# Reading a minibinder interface, substitution by substitution

A tryptophan, with its broad two-ring side chain, is the most distinctive residue in this binding site. It sits in a helix of the bacterial molybdopterin synthase sulfur carrier subunit, our target, and shares the site with hydrophobic strand residues and a polar loop.

The target sequence is: MTRVAFLIPAALRPLAEGRSRLHVDVPRGSPSLGEALDALWALYPGIRDRVLTEQGEVRPHVNVFVGTESSRWSGGLATPVPEGAEISILPAVSGG

The starting minibinder has 65 residues, forming an opening loop and two helices: EPPDFEPTMDDLLLLGRKLLADFGGRIAAAGGEDRERLIRERERYIEDFLREAARLERAAREAAQ

Predicted complex (target, then binder):
């Protein structure tokens, strides 16, 4: 079991019982970000489609951080998630 | 290209702290052209962040009128 905390952006909090911070136990000893997110969806299934595409990839205008490291630089869903990690789901700011 | 979901100002501030910390760590670990590229990317992010913050403030003012 790896215990993690998810930080939920304001727009998604209605799908997470109104909470900004969710503590989740991941049933893996050394989970990837994808495995940690699977545990989140198991508890709060409404959040998945706001974060992932139907192909299971992180949406272009969503950032997922493990601690202070953006998953875009750390291998996407393969990003390792240490015990006690804080995983932040946030809207991206990308230039247009 | 709007975001997939609308940020609040609080969301934007947290995103900014996370991204600047991420750039800081990557810049500190990089050298040469990689470091210079990362510094330019950070500057572009700051410009995008300030533009988005200004957009949210304008929208809030217009909604209050």
């Amino acid at each position: 079991m790896t215990r993690v905390a998810f930080l939920i952006p304001a727009a998604l909090r209605p799908l997470a019982e109104g909470r900004s911070r969710l503590h989740v136990d991941v049933p893996r000893g050394s989970p990837s970000l994808g495995e940690a997110l699977d545990a989140l969806w198991a508890l709060y299934p409404g959040i998945r489609d706001r974060v992932l595409t139907e192909q299971g990839e992180v949406r272009p205008h969503v950032n997922v951080f493990v601690g202070t490291e953006s998953s875009r630089w750390s291998g996407g869903l393969a990003t390792p998630v240490p015990e006690g990690a804080e995983i932040s789901i946030l809207p991206a700011v990308s230039g247009g | 290209e709007p975001p997939d979901f609308e940020p609040t100002m609080d969301d934007l501030l947290l995103l900014g702290r996370k991204l600047l910390a991420d750039f800081g760590g990557r810049i500190a670990a990089a050298g040469g052209e990689d470091r210079e590229r990362l510094i330019r990317e950070r500057e572009r992010y700051i410009e995008d962040f300030l533009r988005e913050a200004a957009r949210l403030e304008r929208a809030a003012r217009e909604a209050a009128q």

All the structures here are computed, and every effect on binding is estimated from them rather than measured. Each mutant is compared with the parent sequence, meaning the best design up to that point.

## D22->N + A54->E

Is this mutant expected to bind the target worse? No, about equally. In the binder's first helix, D22 only grazes the target, while N22 hydrogen-bonds to the backbone of target T68. Position 54, in the second helix, makes no lasting contact either way. The new bond brings no clear benefit, and the parent sequence stays.

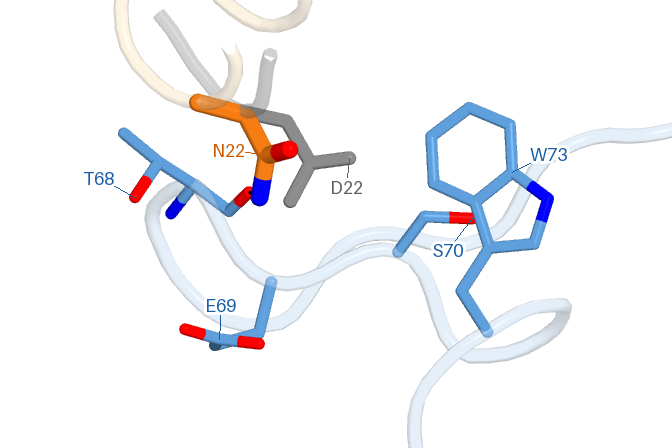
D22->N near target T68, E69, S70 and W73, with the old side chain gray, the new one orange and target residues blue. Throughout, dashed lines are the polar contacts of just the one model drawn; the discussion ignores those that don't recur across predictions.

## P3->L + R37->W

Is this pair a predicted upgrade? No, more of a sidegrade. The binder's loop position 3 swaps a faint contact with target H61 for faint ones with R50 and R59. Unlike the arginine it replaces, W37 in the second helix rests against target W73, and binder R26 gains a hydrogen bond to target S74. Neither substitution is kept.

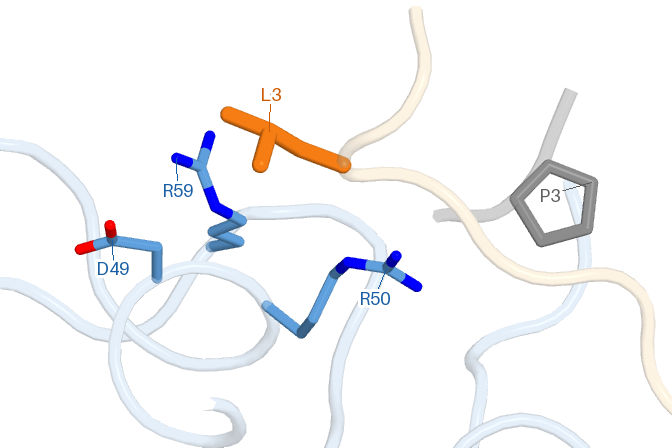
P3->L near target D49, R50 and R59, with the old binder overlaid on the new pose.

## F5->W

Is predicted binding gained or reduced with F5->W? Neither; it's essentially unchanged. From the binder's loop, F5 nestles among target P9, A11, L12, V62, L90 and P91. Tryptophan keeps those neighbours, adds R50 and H61, and hydrogen-bonds to the R50 backbone, while binder L15 loses touch with target N63. This hydrophobic patch seems to accept a larger ring without rewarding it, and F5 stays.

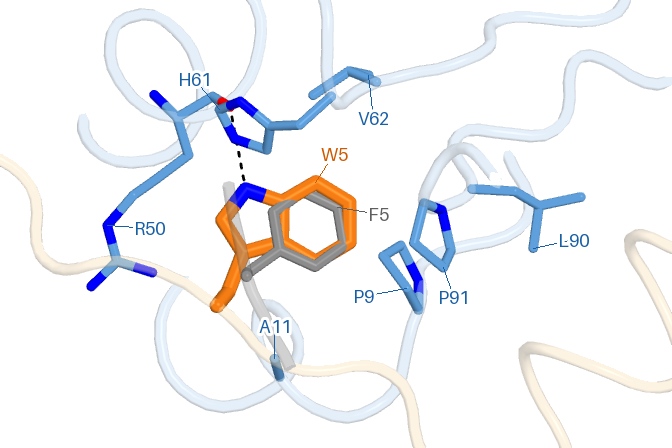
F5->W among target P9, A11, R50, H61, V62, L90 and P91.

## L12->D + D48->N

Before this pair goes on an order sheet, is it predicted to hurt binding? Yes, binding suffers. Binder L12 and D48, one on each helix, both skim target V93, and D48 also brushes S94 and G95. The mutant cannot be placed reliably on the target and is dropped. Replacing a helical leucine with a charged, poor helix former may unsettle the binder, but the two substitutions cannot be separated here.

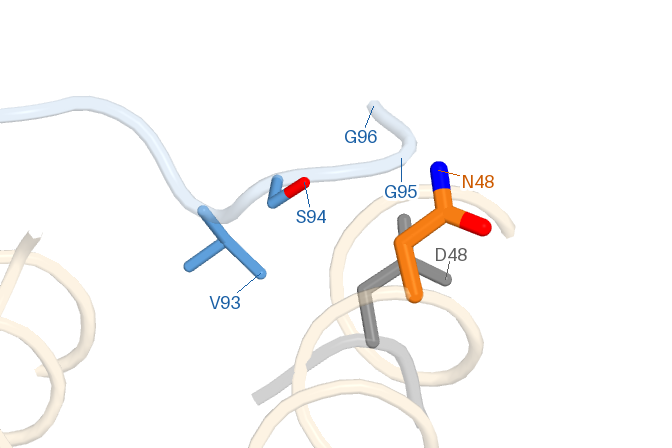
D48->N beside target V93, S94, G95 and G96.

## L15->Y + D22->N

Can this mutant out-bind the parent sequence in the model? No, it ties. In the first helix, Y15 covers the same target residues as leucine: N63, F65, L90, A92 and V93. Binder N22 hydrogen-bonds to target E69 and the T68 backbone, but binder L19 loses its contact with target F65. The gains and losses may cancel, and neither substitution carries forward.

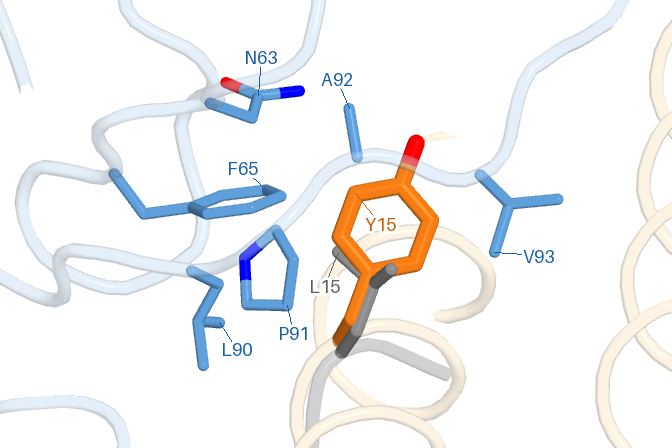
L15->Y against target N63, F65, L90, P91, A92 and V93.

## E1->N

Does E1->N reduce predicted binding? No, binding holds. The binder's first residue gives up a marginal contact with target H61, while binder Y45 picks up contact and a backbone hydrogen bond with target G96. The tip of the loop appears to contribute little, and E1 remains.

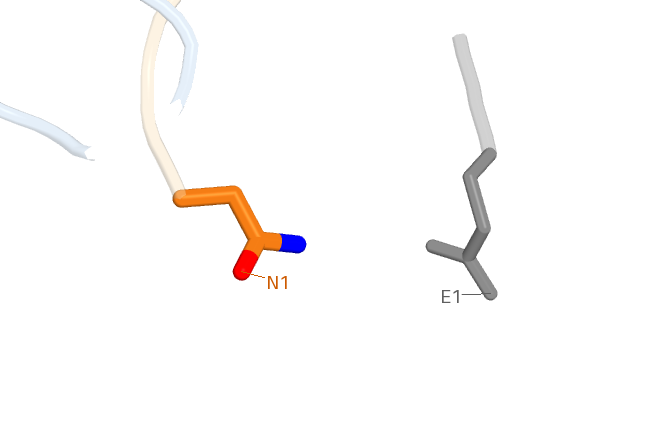
E1->N with the old binder overlaid on the new pose and no target residue near enough to draw.

## E1->Y + L15->Y

Is the double tyrosine mutant expected to bind worse? No, about equally. Binder Y1 lies against target P91 and A92 and hydrogen-bonds to the A92 backbone. Binder Y15 adds target P91 and a bond to the V93 backbone. Among other shifts, binder D4 forms a salt bridge with target R50, while binder F5 loses target A11. A busier interface is not necessarily a better one, and the parent sequence stands.

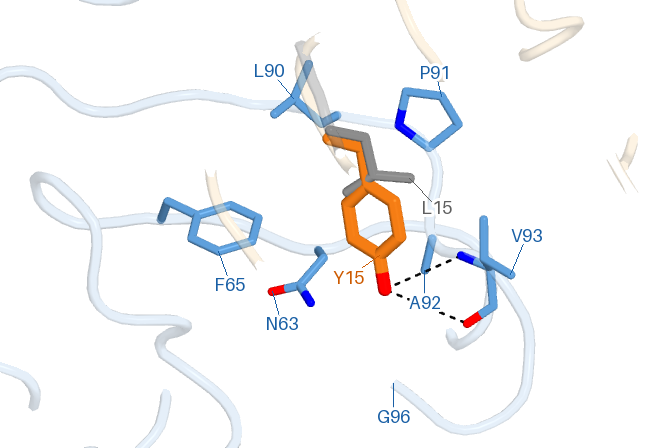
L15->Y with target N63, F65, L90, P91, A92, V93 and G96.

## D22->W

Is D22->W a predicted upgrade? No, it's a sidegrade. The new tryptophan settles against target W73, which aspartate only grazes, but binder R26 loses its own contact with that ring. One partner seems simply to replace another, and D22 stays.

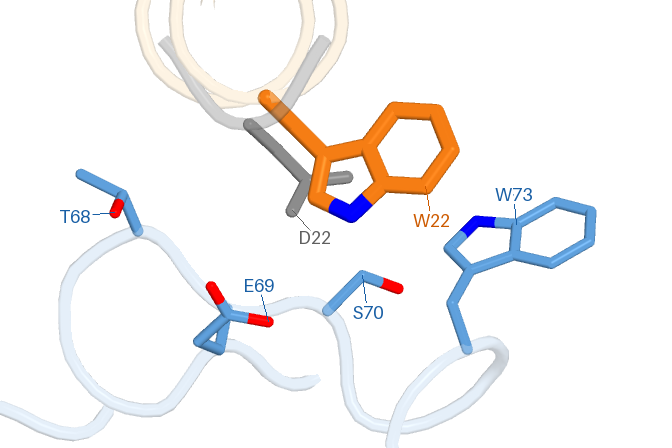
D22->W beside target T68, E69, S70 and W73.

## P7->K

Is modelled binding gained or reduced with P7->K? Reduced. Binder P7 rests against target P91, whereas the lysine mutant has no dependable binding arrangement. Proline offers a compact nonpolar surface and restricts the backbone, so a flexible, charged lysine may cost the loop both a contact and its shape. P7 is retained.

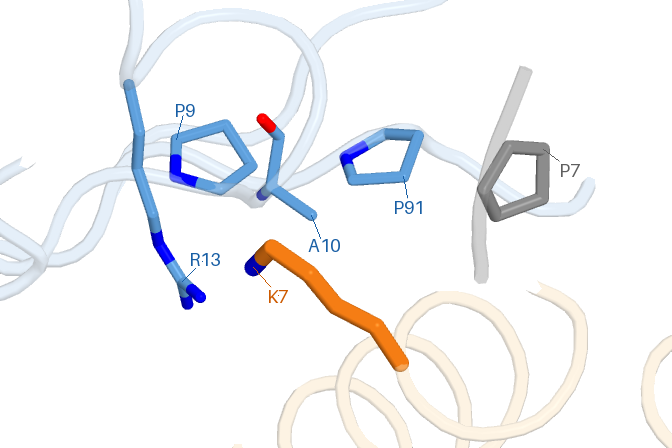
P7->K near target P9, A10, R13 and P91, with the mutant overlaid on the earlier design's pose.

## F5->H

Before F5->H goes on an order sheet, is it expected to hurt binding? Yes, binding suffers. Phenylalanine fills the patch around target P9, L12, V62 and L90, but with histidine the binder's placement becomes uncertain. Since tryptophan is tolerated, the likely problem is that histidine's ring is too small or polar for these neighbours. F5 stays.

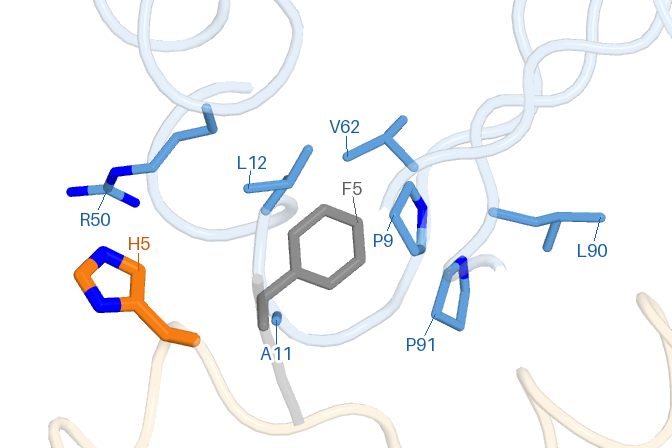
F5->H among target P9, A11, L12, R50, V62, L90 and P91.

## D4->S

Can D4->S out-bind the parent sequence in the prediction? No, it ties. Aspartate and serine both lean on target H61 from the binder's loop, suggesting that this contact needs no negative charge. The substitution is set aside.

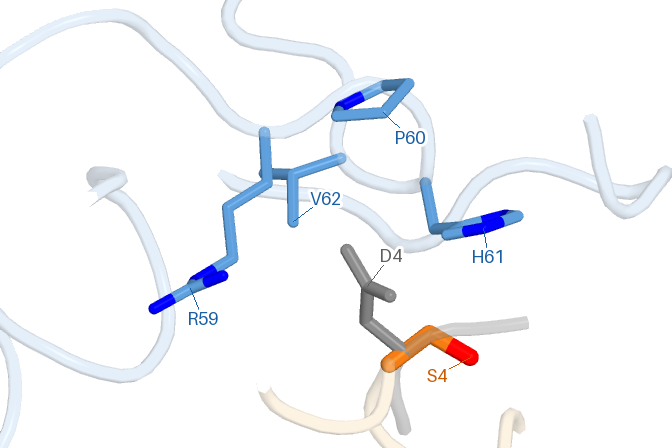
D4->S beside target R59, P60, H61 and V62.

## L15->F

Does L15->F reduce predicted binding? Yes, it does. Binder L15 spans a largely hydrophobic surface including target F65, L90 and V93, yet phenylalanine yields no convincing complex. Bulk alone is a poor explanation, because both mutants carrying tyrosine here tie, albeit with a second substitution. The contacts leave this difference unexplained, and L15 remains.

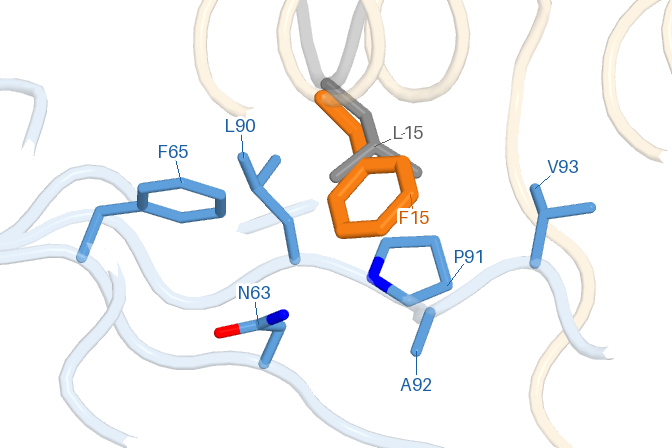
L15->F against target N63, F65, L90, P91, A92 and V93.

## D11->H

Is the D11->H mutant expected to bind worse? Yes, worse. From the first helix, D11 touches target P9 and P91 and hydrogen-bonds to the A10 backbone. The histidine mutant cannot be positioned with confidence. A short carboxylate is well suited to accepting a bond from a backbone NH, and a bulkier ring probably cannot match that geometry. D11 is kept.

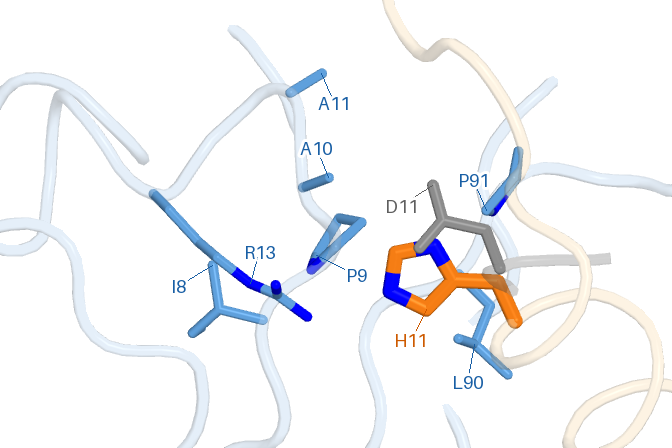
D11->H near target I8, P9, A10, A11, R13, L90 and P91.

## L19->M

Is L19->M a predicted upgrade? Yes, an upgrade, and it joins the parent sequence. Both side chains reach from the first helix to target F65, and binder K18 actually loses its salt bridge with target E86. The contacts do not explain the gain, though flexible, sulfur-containing methionine may fit the aromatic ring more snugly than branched leucine.

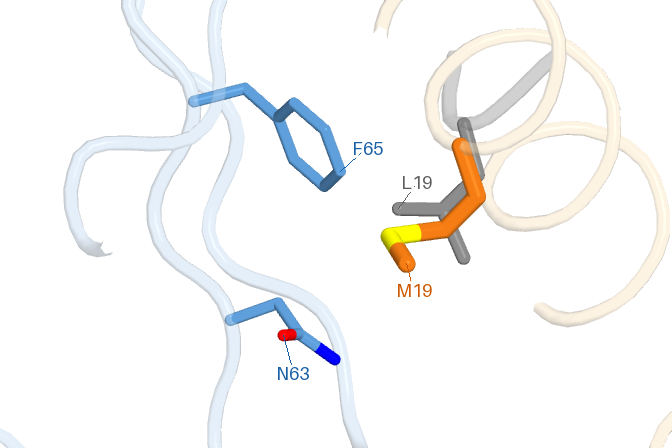
L19->M beside target N63 and F65.

## G25->R

Is computed binding gained or reduced with G25->R? Gained. Glycine at this first-helix position makes no lasting contact. Arginine reaches the target's polar loop, hydrogen-bonding to both the backbone and side chain of T68 and lying against E69. Its length and positive charge plausibly suit this acidic spot, and replacing glycine may also steady the helix. R25 carries forward alongside M19.

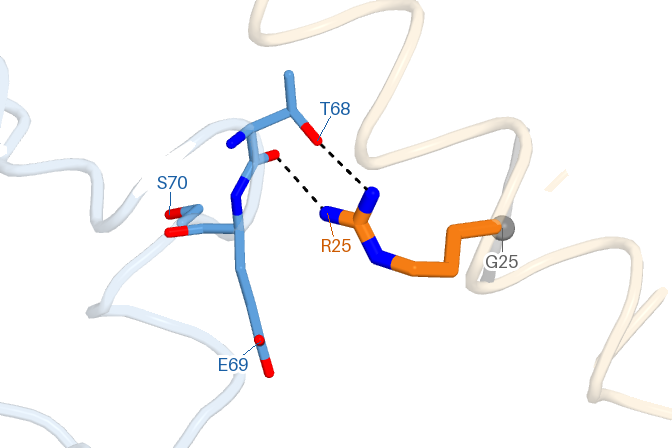
G25->R beside target T68, E69 and S70.

## D22->Q + Y45->F

Before this pair goes on an order sheet, is it predicted to hurt binding? No, it actually helps, and both substitutions are kept. In the current parent sequence, D22 already touches target S70 and hydrogen-bonds to its backbone. Q22 keeps that bond, adds one to the S70 side chain, and reaches target E69 and W73. On the second helix, position 45 contacts target V93 with or without its hydroxyl.

Nearby, binder F23 meets target W73, and binder R25 and R26 both form salt bridges with target E69. Removing a negative charge beside E69 may encourage this network, but neither substitution is tested alone, so the credit belongs to the pair.

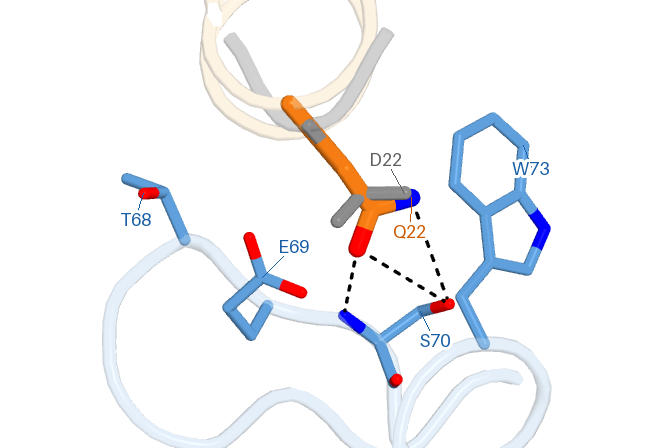
D22->Q among target T68, E69, S70 and W73.

## L19->M + D22->Q + G25->R + Y45->F

The best design overall combines these four substitutions. Its predicted binding is far better than the starting design's, and its interface is modelled with confidence.

Its sequence is: EPPDFEPTMDDLLLLGRKMLAQFGRRIAAAGGEDRERLIRERERFIEDFLREAARLERAAREAAQ

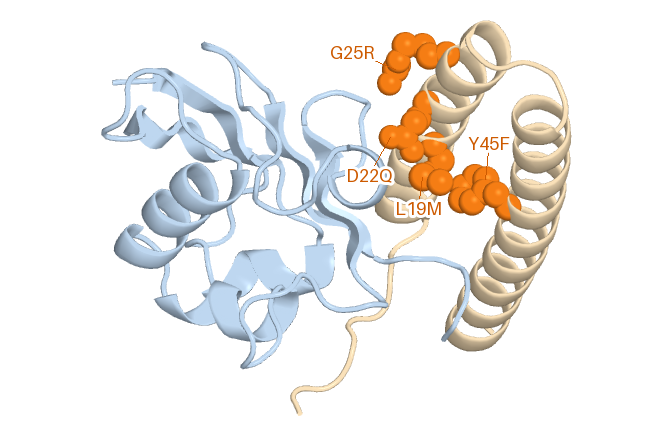
The whole final complex, with the target pale blue, the binder pale orange and the side chains that differ from the start as orange spheres.

## What this target wants from a binder

Around target P9 and P91, the predictions favor a large hydrophobic ring at binder position 5, proline at 7, and aspartate at 11 to bond with the target's A10 backbone. Over target F65, they favor leucine at binder position 15, where tyrosine appears tolerable, and methionine at 19.

Along target T68, E69, S70 and W73, the models prefer long polar side chains from the binder: arginine at 25 and glutamine at 22, the latter tested only together with phenylalanine at 45, which lies against target V93.

The binder substitutions to avoid, by these predictions, are histidine at 5 or 11, lysine at 7, phenylalanine at 15, and the pair L12->D + D48->N. Those tried at positions 1, 3 and 4 make little computed difference, even when they add contacts.